Our target is the TfoX N-terminal domain-containing protein from a Chloroflexota bacterium.

Its sequence: MTESRPISPSLKLFDAIAQEFAAPEAGIKKSNAFGAPCLKVRGKMFACWWGEGMVFKLDAETFADGMKLKGAHIFNPTGKGKGMKQWLVLPYAQRAKWRAYTQAALDYVAGLTQ

The starting minibinder: GPSKAEKQKAVGFIIAHFAENLENKGVSAAEIKRRIREPRRAHKRQGAVDDDDAFLQSLLADV

The predicted pose of the binder on its target:
Amino acid sequence: MTESRPISPSLKLFDAIAQEFAAPEAGIKKSNAFGAPCLKVRGKMFACWWGEGMVFKLDAETFADGMKLKGAHIFNPTGKGKGMKQWLVLPYAQRAKWRAYTQAALDYVAGLTQ
Amino acid sequence: GPSKAEKQKAVGFIIAHFAENLENKGVSAAEIKRRIREPRRAHKRQGAVDDDDAFLQSLLADV
Repeated sequence: MTESRPISPSLKLFDAIAQEFAAPEAGIKKSNAFGAPCLKVRGKMFACWWGEGMVFKLDAETFADGMKLKGAHIFNPTGKGKGMKQWLVLPYAQRAKWRAYTQAALDYVAGLTQ
Repeated sequence: GPSKAEKQKAVGFIIAHFAENLENKGVSAAEIKRRIREPRRAHKRQGAVDDDDAFLQSLLADV
């Protein structure tokens, strides 16, 4: 079955993860951040699909550990300046880590609003 | 270079990140809007060539 535009494997995986994590009664849901598919907890972003990868808002320790992964880098959506230091990019090649980092980002961001 | 749509995504994402960090610190919605509007207005008065980039970097300097 071939439609006009095939859905990328990275987006399919993001969608599967988002479905696994969605918990509307706990305020966790799939949403959009200005056209970027994302996950929010009580209205605040913690993980998003971007440029065939995922980006995660993390505490400093988890961020530092994640930066050791091959291809991981600071999220820089403008391509200029120093980027967004709390947001880690994990490229599709690191997709085996996407669920663990989704959980870590959820735990971090959910804790900021308590 | 990023498309117009990608630039709009980046601007929106950075503003949302800034606002959410301030909300977590207990800053009121009105004050958050002012903290976004004031640097943006000041940047436009200076007539910078790459207006959005300088404005966005000012928002990210605190986080």

Every structure and binding effect we discuss is a computer prediction, not a measurement.

Our first step makes two changes to the binder, Lys9Asn and Gln57Phe. Lys9, in helix 1, lies against the target's Ala36 and Trp50, while Gln57, in helix 3, only grazes the target loop around Lys80. The pair ranks far worse, so the starting design remains our baseline. Asn9 hydrogen-bonds to the target's Phe34 backbone but leaves Trp50, and Phe57 finds no steady partner. Asparagine may be a poor substitute for a long, positive side chain, though either change could be responsible.

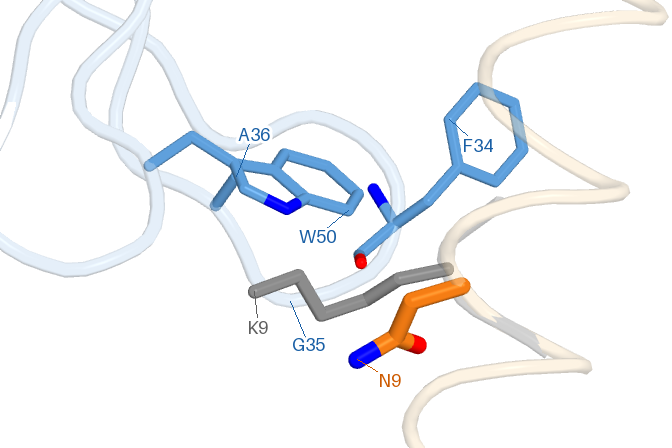
Lys9Asn near target Phe34, Ala36 and Trp50, with the old side chain gray, the new one orange and target residues blue. Each close-up shows one of several predicted models, with close polar atoms joined by dashes; the description keeps to bonds found in a majority of the models.

Next come His17Asp and Pro39Arg. His17, in helix 1, touches the target's Met84 and Gln86 and hydrogen-bonds to its Trp87; Pro39, in helix 2, makes no lasting contact. This step is computed to be favorable and becomes the baseline. Asp17 keeps the hydrogen bond and adds a salt bridge to target Lys57. Since Arg39 does not engage the target, that charge pairing is the likelier explanation.

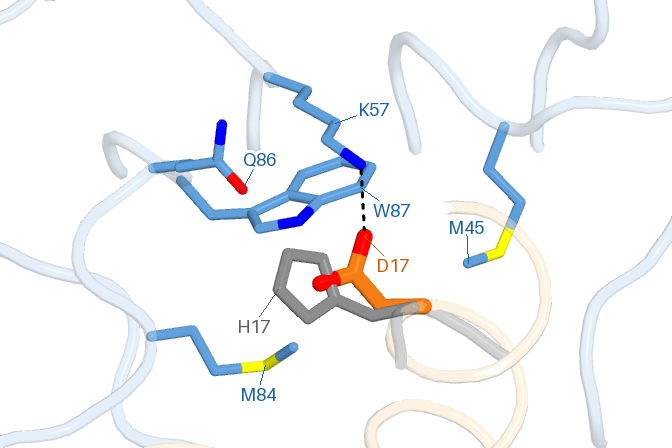
His17Asp with target Lys57, Met84, Gln86 and Trp87.

Now take Glu23Gln, Ala48Leu and Asp62Arg. Glu23, in helix 1, forms a salt bridge with target Lys44. Neither Ala48, in a loop, nor Asp62, in helix 3, holds a contact. The design ranks better, and all three changes carry forward. Gln23 still touches Lys44, without the bridge. Leu48 reaches the target's Thr78 and Lys80, while the binder's Arg62, Phe55 and Leu59 gather around target Phe34. The added packing plausibly outweighs both the lost bridge and Arg62's closeness to the target's positive Lys40.

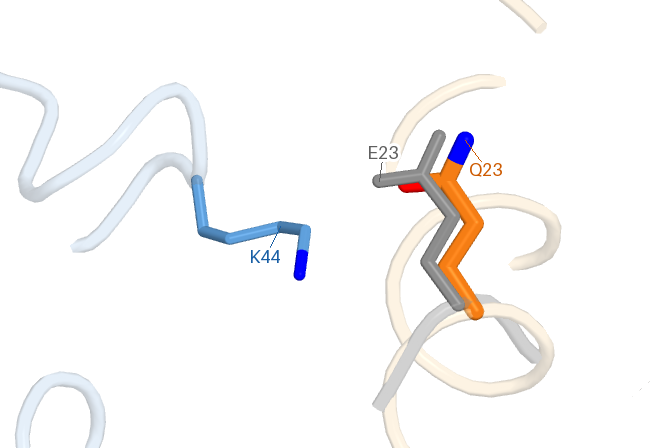
Glu23Gln beside target Lys44.

Step four combines Glu20Leu, Asn24Lys and Leu59Glu. In helix 1, Glu20 rests against target Lys44 and Met45, hydrogen-bonding to the latter's backbone, and Asn24 meets target Lys44 and Leu112. Leu59, in helix 3, touches target Phe34. The result ranks far worse, and we keep the baseline. Lys24 gains a hydrogen bond to target Tyr108, but Leu20 cannot make the backbone bond, and Glu59 puts a charge against an aromatic ring. Either could be costly.

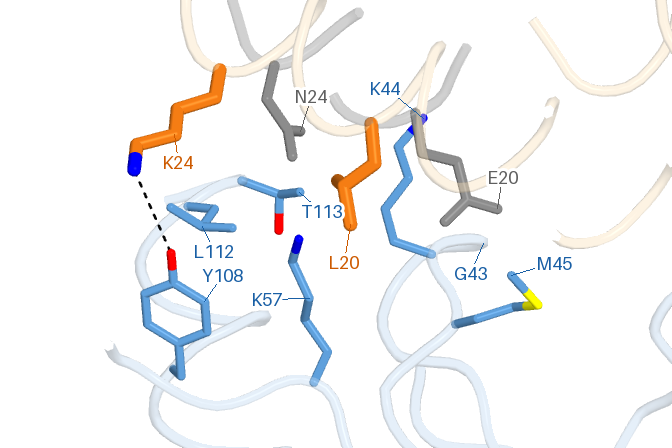
Glu20Leu and Asn24Lys with target Lys44, Met45, Tyr108 and Leu112.

We move to Lys9Tyr, Asn21Asp and Leu48Phe. Lys9 contacts target Ala36 and Trp50, Asn21 in helix 1 hydrogen-bonds to target Lys57, and Leu48 leans on target Thr78 and Lys80. The combination is computed to be strongly unfavorable. Asp21 makes a salt bridge with Lys57 and Phe48 keeps the loop contacts, so suspicion falls on Tyr9, which drops lysine's charge and trades its partners for target Phe34 and Gly35.

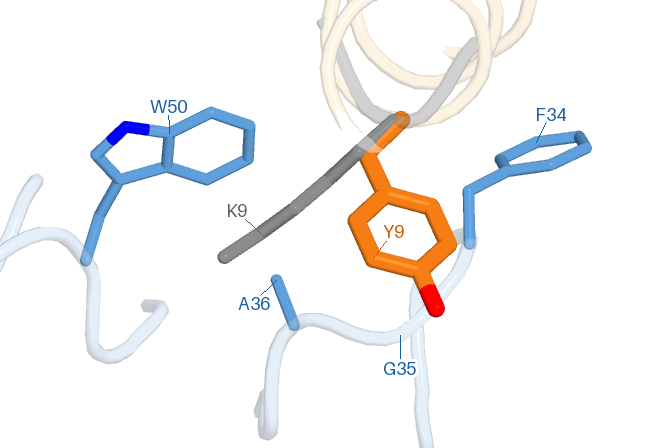
Lys9Tyr with target Phe34, Gly35, Ala36 and Trp50.

What about Phe13Tyr, Ala16Tyr and Leu48Gln? Phe13, in helix 1, sits in a hydrophobic target pocket that includes Met45, Cys48, Trp50, Phe75, Met84 and Trp87. Ala16 touches that same Met45, and Leu48 the target's Thr78 and Lys80. This design ranks far below the baseline. Both tyrosines hydrogen-bond to the target's backbone, but the binder shifts, its Glu20 loses Met45, and Gln48 disengages. The larger, more polar rings may not fit the original arrangement.

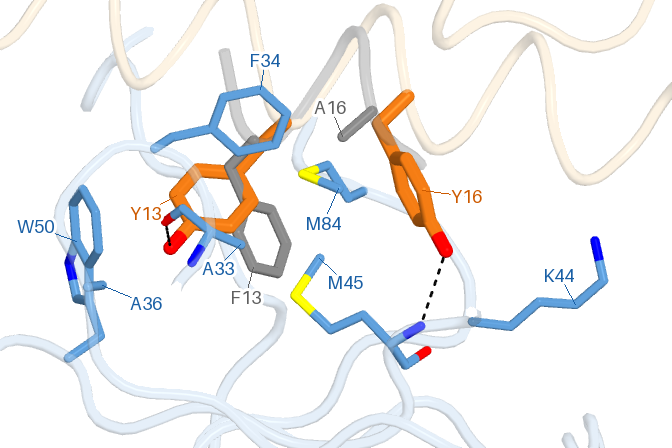
Phe13Tyr and Ala16Tyr with target Ala33, Phe34, Met45 and Trp50.

Step seven brings Ala10Ile, Phe13Met and Gln23Asp, all in helix 1. Ala10 meets target Pro77 and Thr78, Phe13 fills the pocket, and Gln23 lies along target Lys44. Together they are computed to be very unfavorable. Asp23 forms a salt bridge with Lys44, and Ile10 exchanges Thr78 for target Trp50, but Met13 misses the pocket's Met45, Met84 and Trp87. A flexible chain probably fills that space less well than a ring.

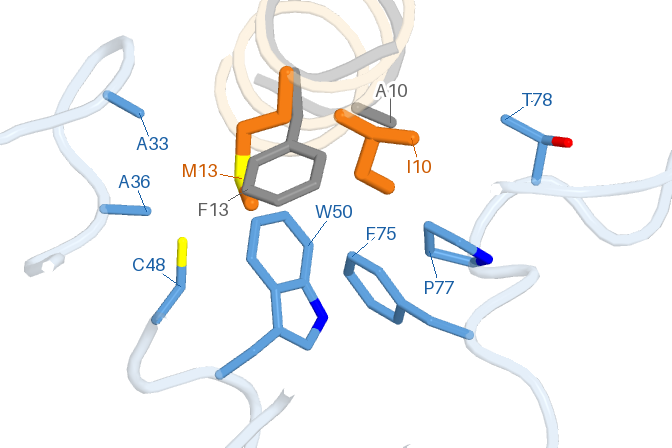
Phe13Met and Ala10Ile with target Cys48, Trp50, Phe75 and Pro77.

Then we have Leu48Val and Arg62Lys. Leu48 touches target Thr78 and Lys80; Arg62 lies on target Phe34, near Lys40. The pair ranks worse. Neither replacement keeps a steady contact, and the binder's Phe55 and Leu59 also leave Phe34. Valine may lack the reach, and lysine the flat end that lets arginine lie against a ring.

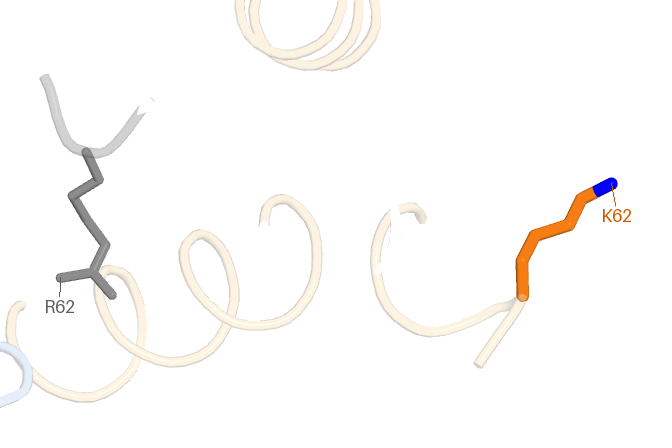
Arg62Lys, with the old binder superimposed on the new pose.

Step nine tries Asp17His, Leu48Ala and Arg62Asp. On the target, Asp17 engages Lys57, Met84 and Trp87, Leu48 meets Thr78 and Lys80, and Arg62 meets Phe34. Restoring these starting residues ranks far worse. His17 retains the Trp87 hydrogen bond without the salt bridge, and the other two lose contact. That supports our reading of the earlier gains, without separating them.

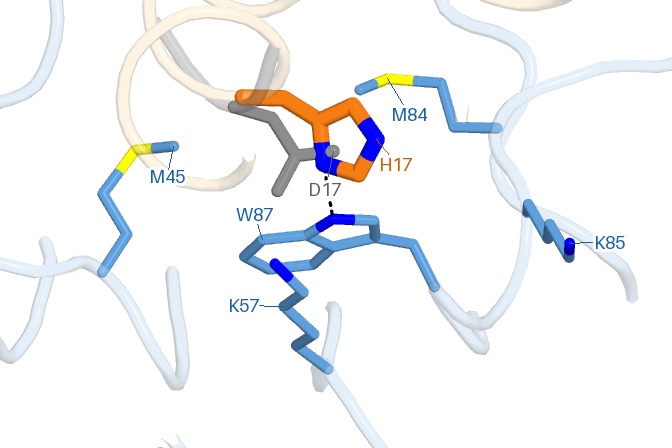
Asp17His with target Lys57, Met84 and Trp87.

Consider Ala16Phe with Asp17Ala. Ala16 touches target Met45, while Asp17 bonds to target Lys57 and Trp87. The computed effect is strongly unfavorable. Phe16 adds contact with target Phe34, but Ala17 merely touches Trp87, with no salt bridge or hydrogen bond. Extra hydrophobic contact apparently cannot replace those polar links.

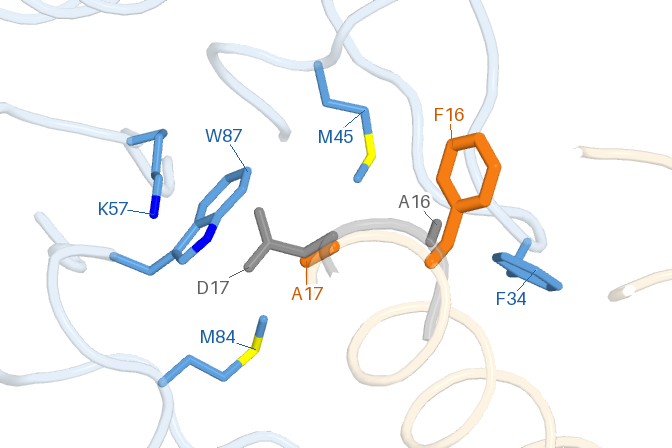
Asp17Ala and Ala16Phe with target Phe34, Met45, Lys57 and Trp87.

Our next changes are Gly12Arg, Glu20Val and Asn21Arg. Gly12, in helix 1, just brushes target Phe34; Glu20 bonds to the target's Met45 backbone, and Asn21 to its Lys57. Against the baseline, this ranks much worse. Arg12 settles on Phe34 as the binder's Leu59 and Arg62 leave it, and Val20 loses the backbone bond. Arg21 hydrogen-bonds to the target's Lys85 backbone but brings positive charge close to Lys57. Lost contacts and repulsion may both contribute.

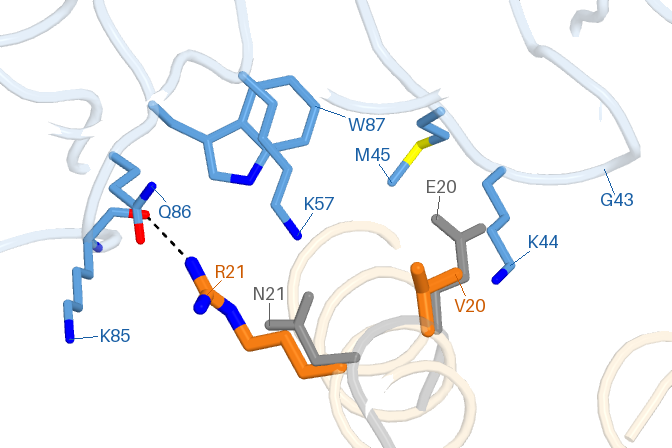
Glu20Val and Asn21Arg with target Lys44, Met45, Lys57 and Lys85.

Step twelve is Lys9Leu, Asp17Ser and Gln23Met. The old target partners include Ala36 and Trp50 for Lys9, Lys57 and Trp87 for Asp17, and Lys44 for Gln23. The set is computed to be highly unfavorable. Leu9 still reaches Trp50, Ser17 still hydrogen-bonds to Trp87, and Met23 stays on Lys44. With so much preserved, the missing charges, particularly the bridge to Lys57, are a likely cause.

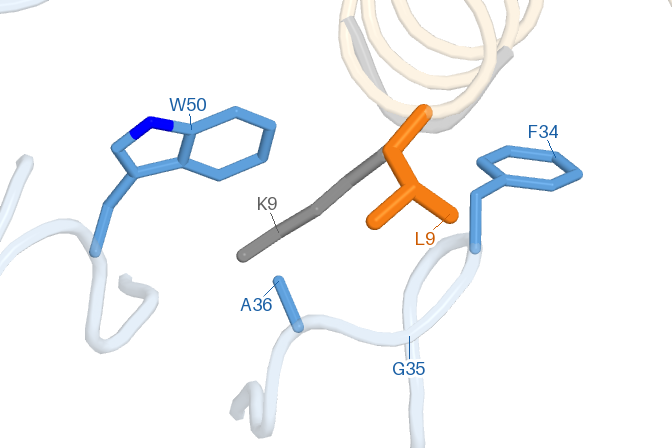
Lys9Leu with target Phe34, Gly35, Ala36 and Trp50.

Now we try Lys9Arg, Gly12Asp and Asn24Asp. Lys9 rests on target Ala36 and Trp50, Gly12 skims target Phe34, and Asn24 contacts target Lys44 and Leu112. The design ranks about the same, so the baseline stands. Arg9 keeps both the charge and the Trp50 contact, Asp12 touches Phe34, and Asp24 forms a salt bridge with Lys44. However, the binder's Leu48 and Leu59 lose their contacts, so gains and losses may cancel.

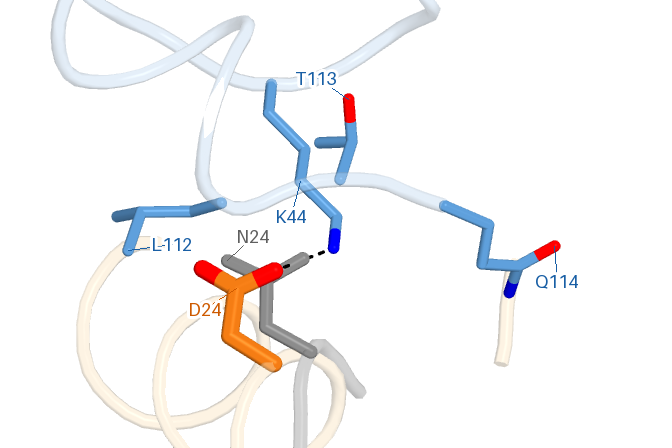
Asn24Asp with target Lys44 and Leu112.

Step fourteen pairs Glu20Gln with Leu48Glu. Glu20 contacts the target's Lys44 and Met45, and Leu48 its Thr78 and Lys80. This one ranks worse. Gln20 preserves its contacts, including the backbone bond, whereas Glu48 makes none that last. The cost could be the lost loop packing, weaker attraction to Lys44, or both.

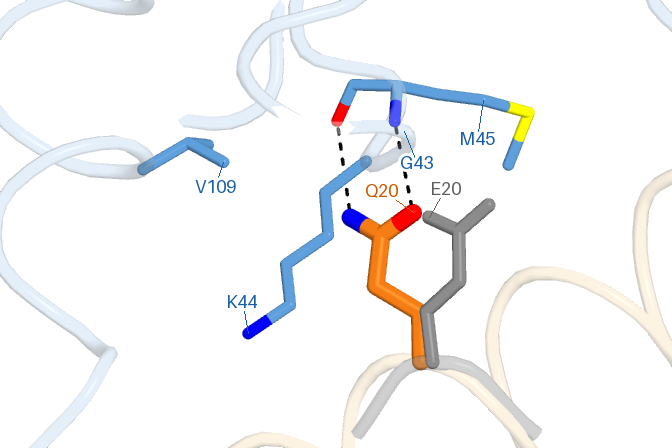
Glu20Gln with target Lys44 and Met45.

We turn to Ala16Glu, Arg40Tyr and Asp53Glu. Ala16 touches target Met45; Arg40 in helix 2 and Asp53 in helix 3 have no steady target partner. These changes are computed to be favorable, and all enter the baseline. Glu16 lies against target Phe34 and Met45 and forms a salt bridge with target Lys40, perhaps also offsetting the binder's nearby Arg62. Tyr40 and Glu53 remain unengaged, so Glu16 is the probable contributor, though it is not tested alone.

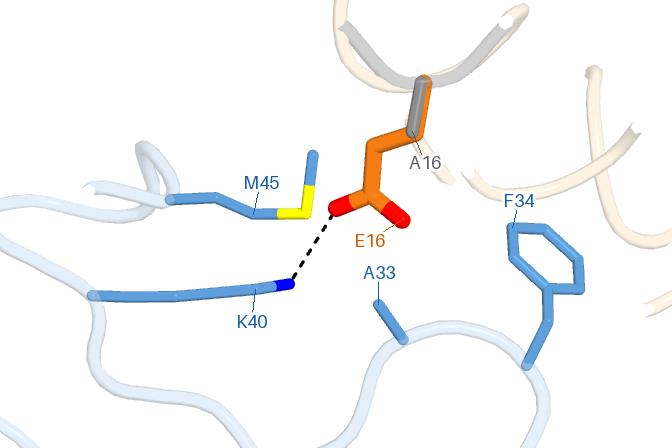
Ala16Glu with target Phe34, Lys40 and Met45.

From there we make Phe13Leu and Leu48Met. Phe13 occupies the hydrophobic pocket, and Leu48 meets target Thr78 and Lys80. The variant ranks worse and is set aside. Met48 keeps both contacts, but Leu13, while gaining target Ala36, loses the pocket's Cys48, Met84 and Trp87. Again, incomplete filling seems the likely reason.

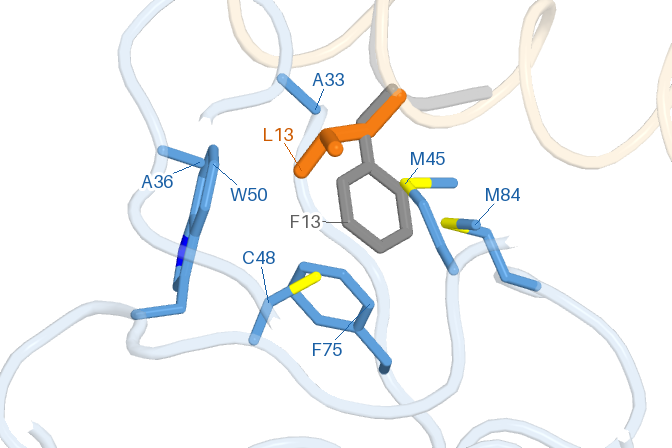
Phe13Leu with target Met45, Cys48, Trp50, Phe75 and Met84.

The best design therefore carries His17Asp, Pro39Arg, Glu23Gln, Ala48Leu, Asp62Arg, Ala16Glu, Arg40Tyr and Asp53Glu. It ranks far better than the start, with a confidently predicted interface.

Its sequence: GPSKAEKQKAVGFIIEDFAENLQNKGVSAAEIKRRIRERYRAHKRQGLVDDDEAFLQSLLARV

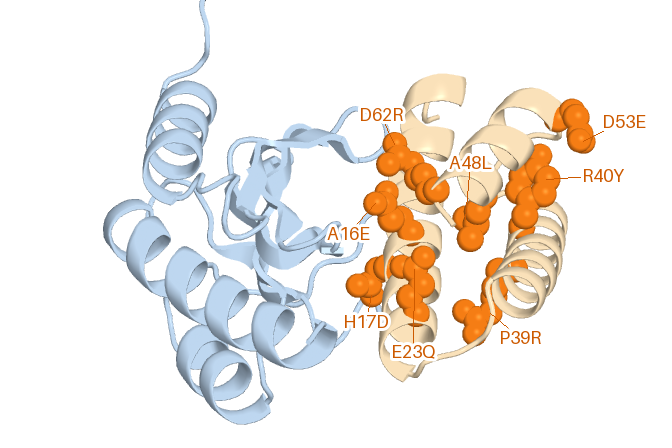
The final complex, with the target pale blue, the binder pale orange and side chains that differ from the start as orange spheres.

So what does this target want? Remembering that every change came in company, we find the predictions favor an interface carried by the binder's helix 1. Phe13 fills the hydrophobic pocket, and position 9 offers a long, positive side chain beside target Trp50. Acidic residues at 16 and 17 pair with the target's Lys40 and Lys57, and Glu20 bonds to its Met45 backbone. Around that core, Leu48 reaches the target's Thr78 and Lys80, while Phe55, Leu59 and Arg62 cover its Phe34.

The predictions argue against tyrosine, methionine or leucine at binder position 13, removing the acids at 17 or 20, positive charge at 21, and short or polar residues at 48. They favor new contacts that leave the central ones in place.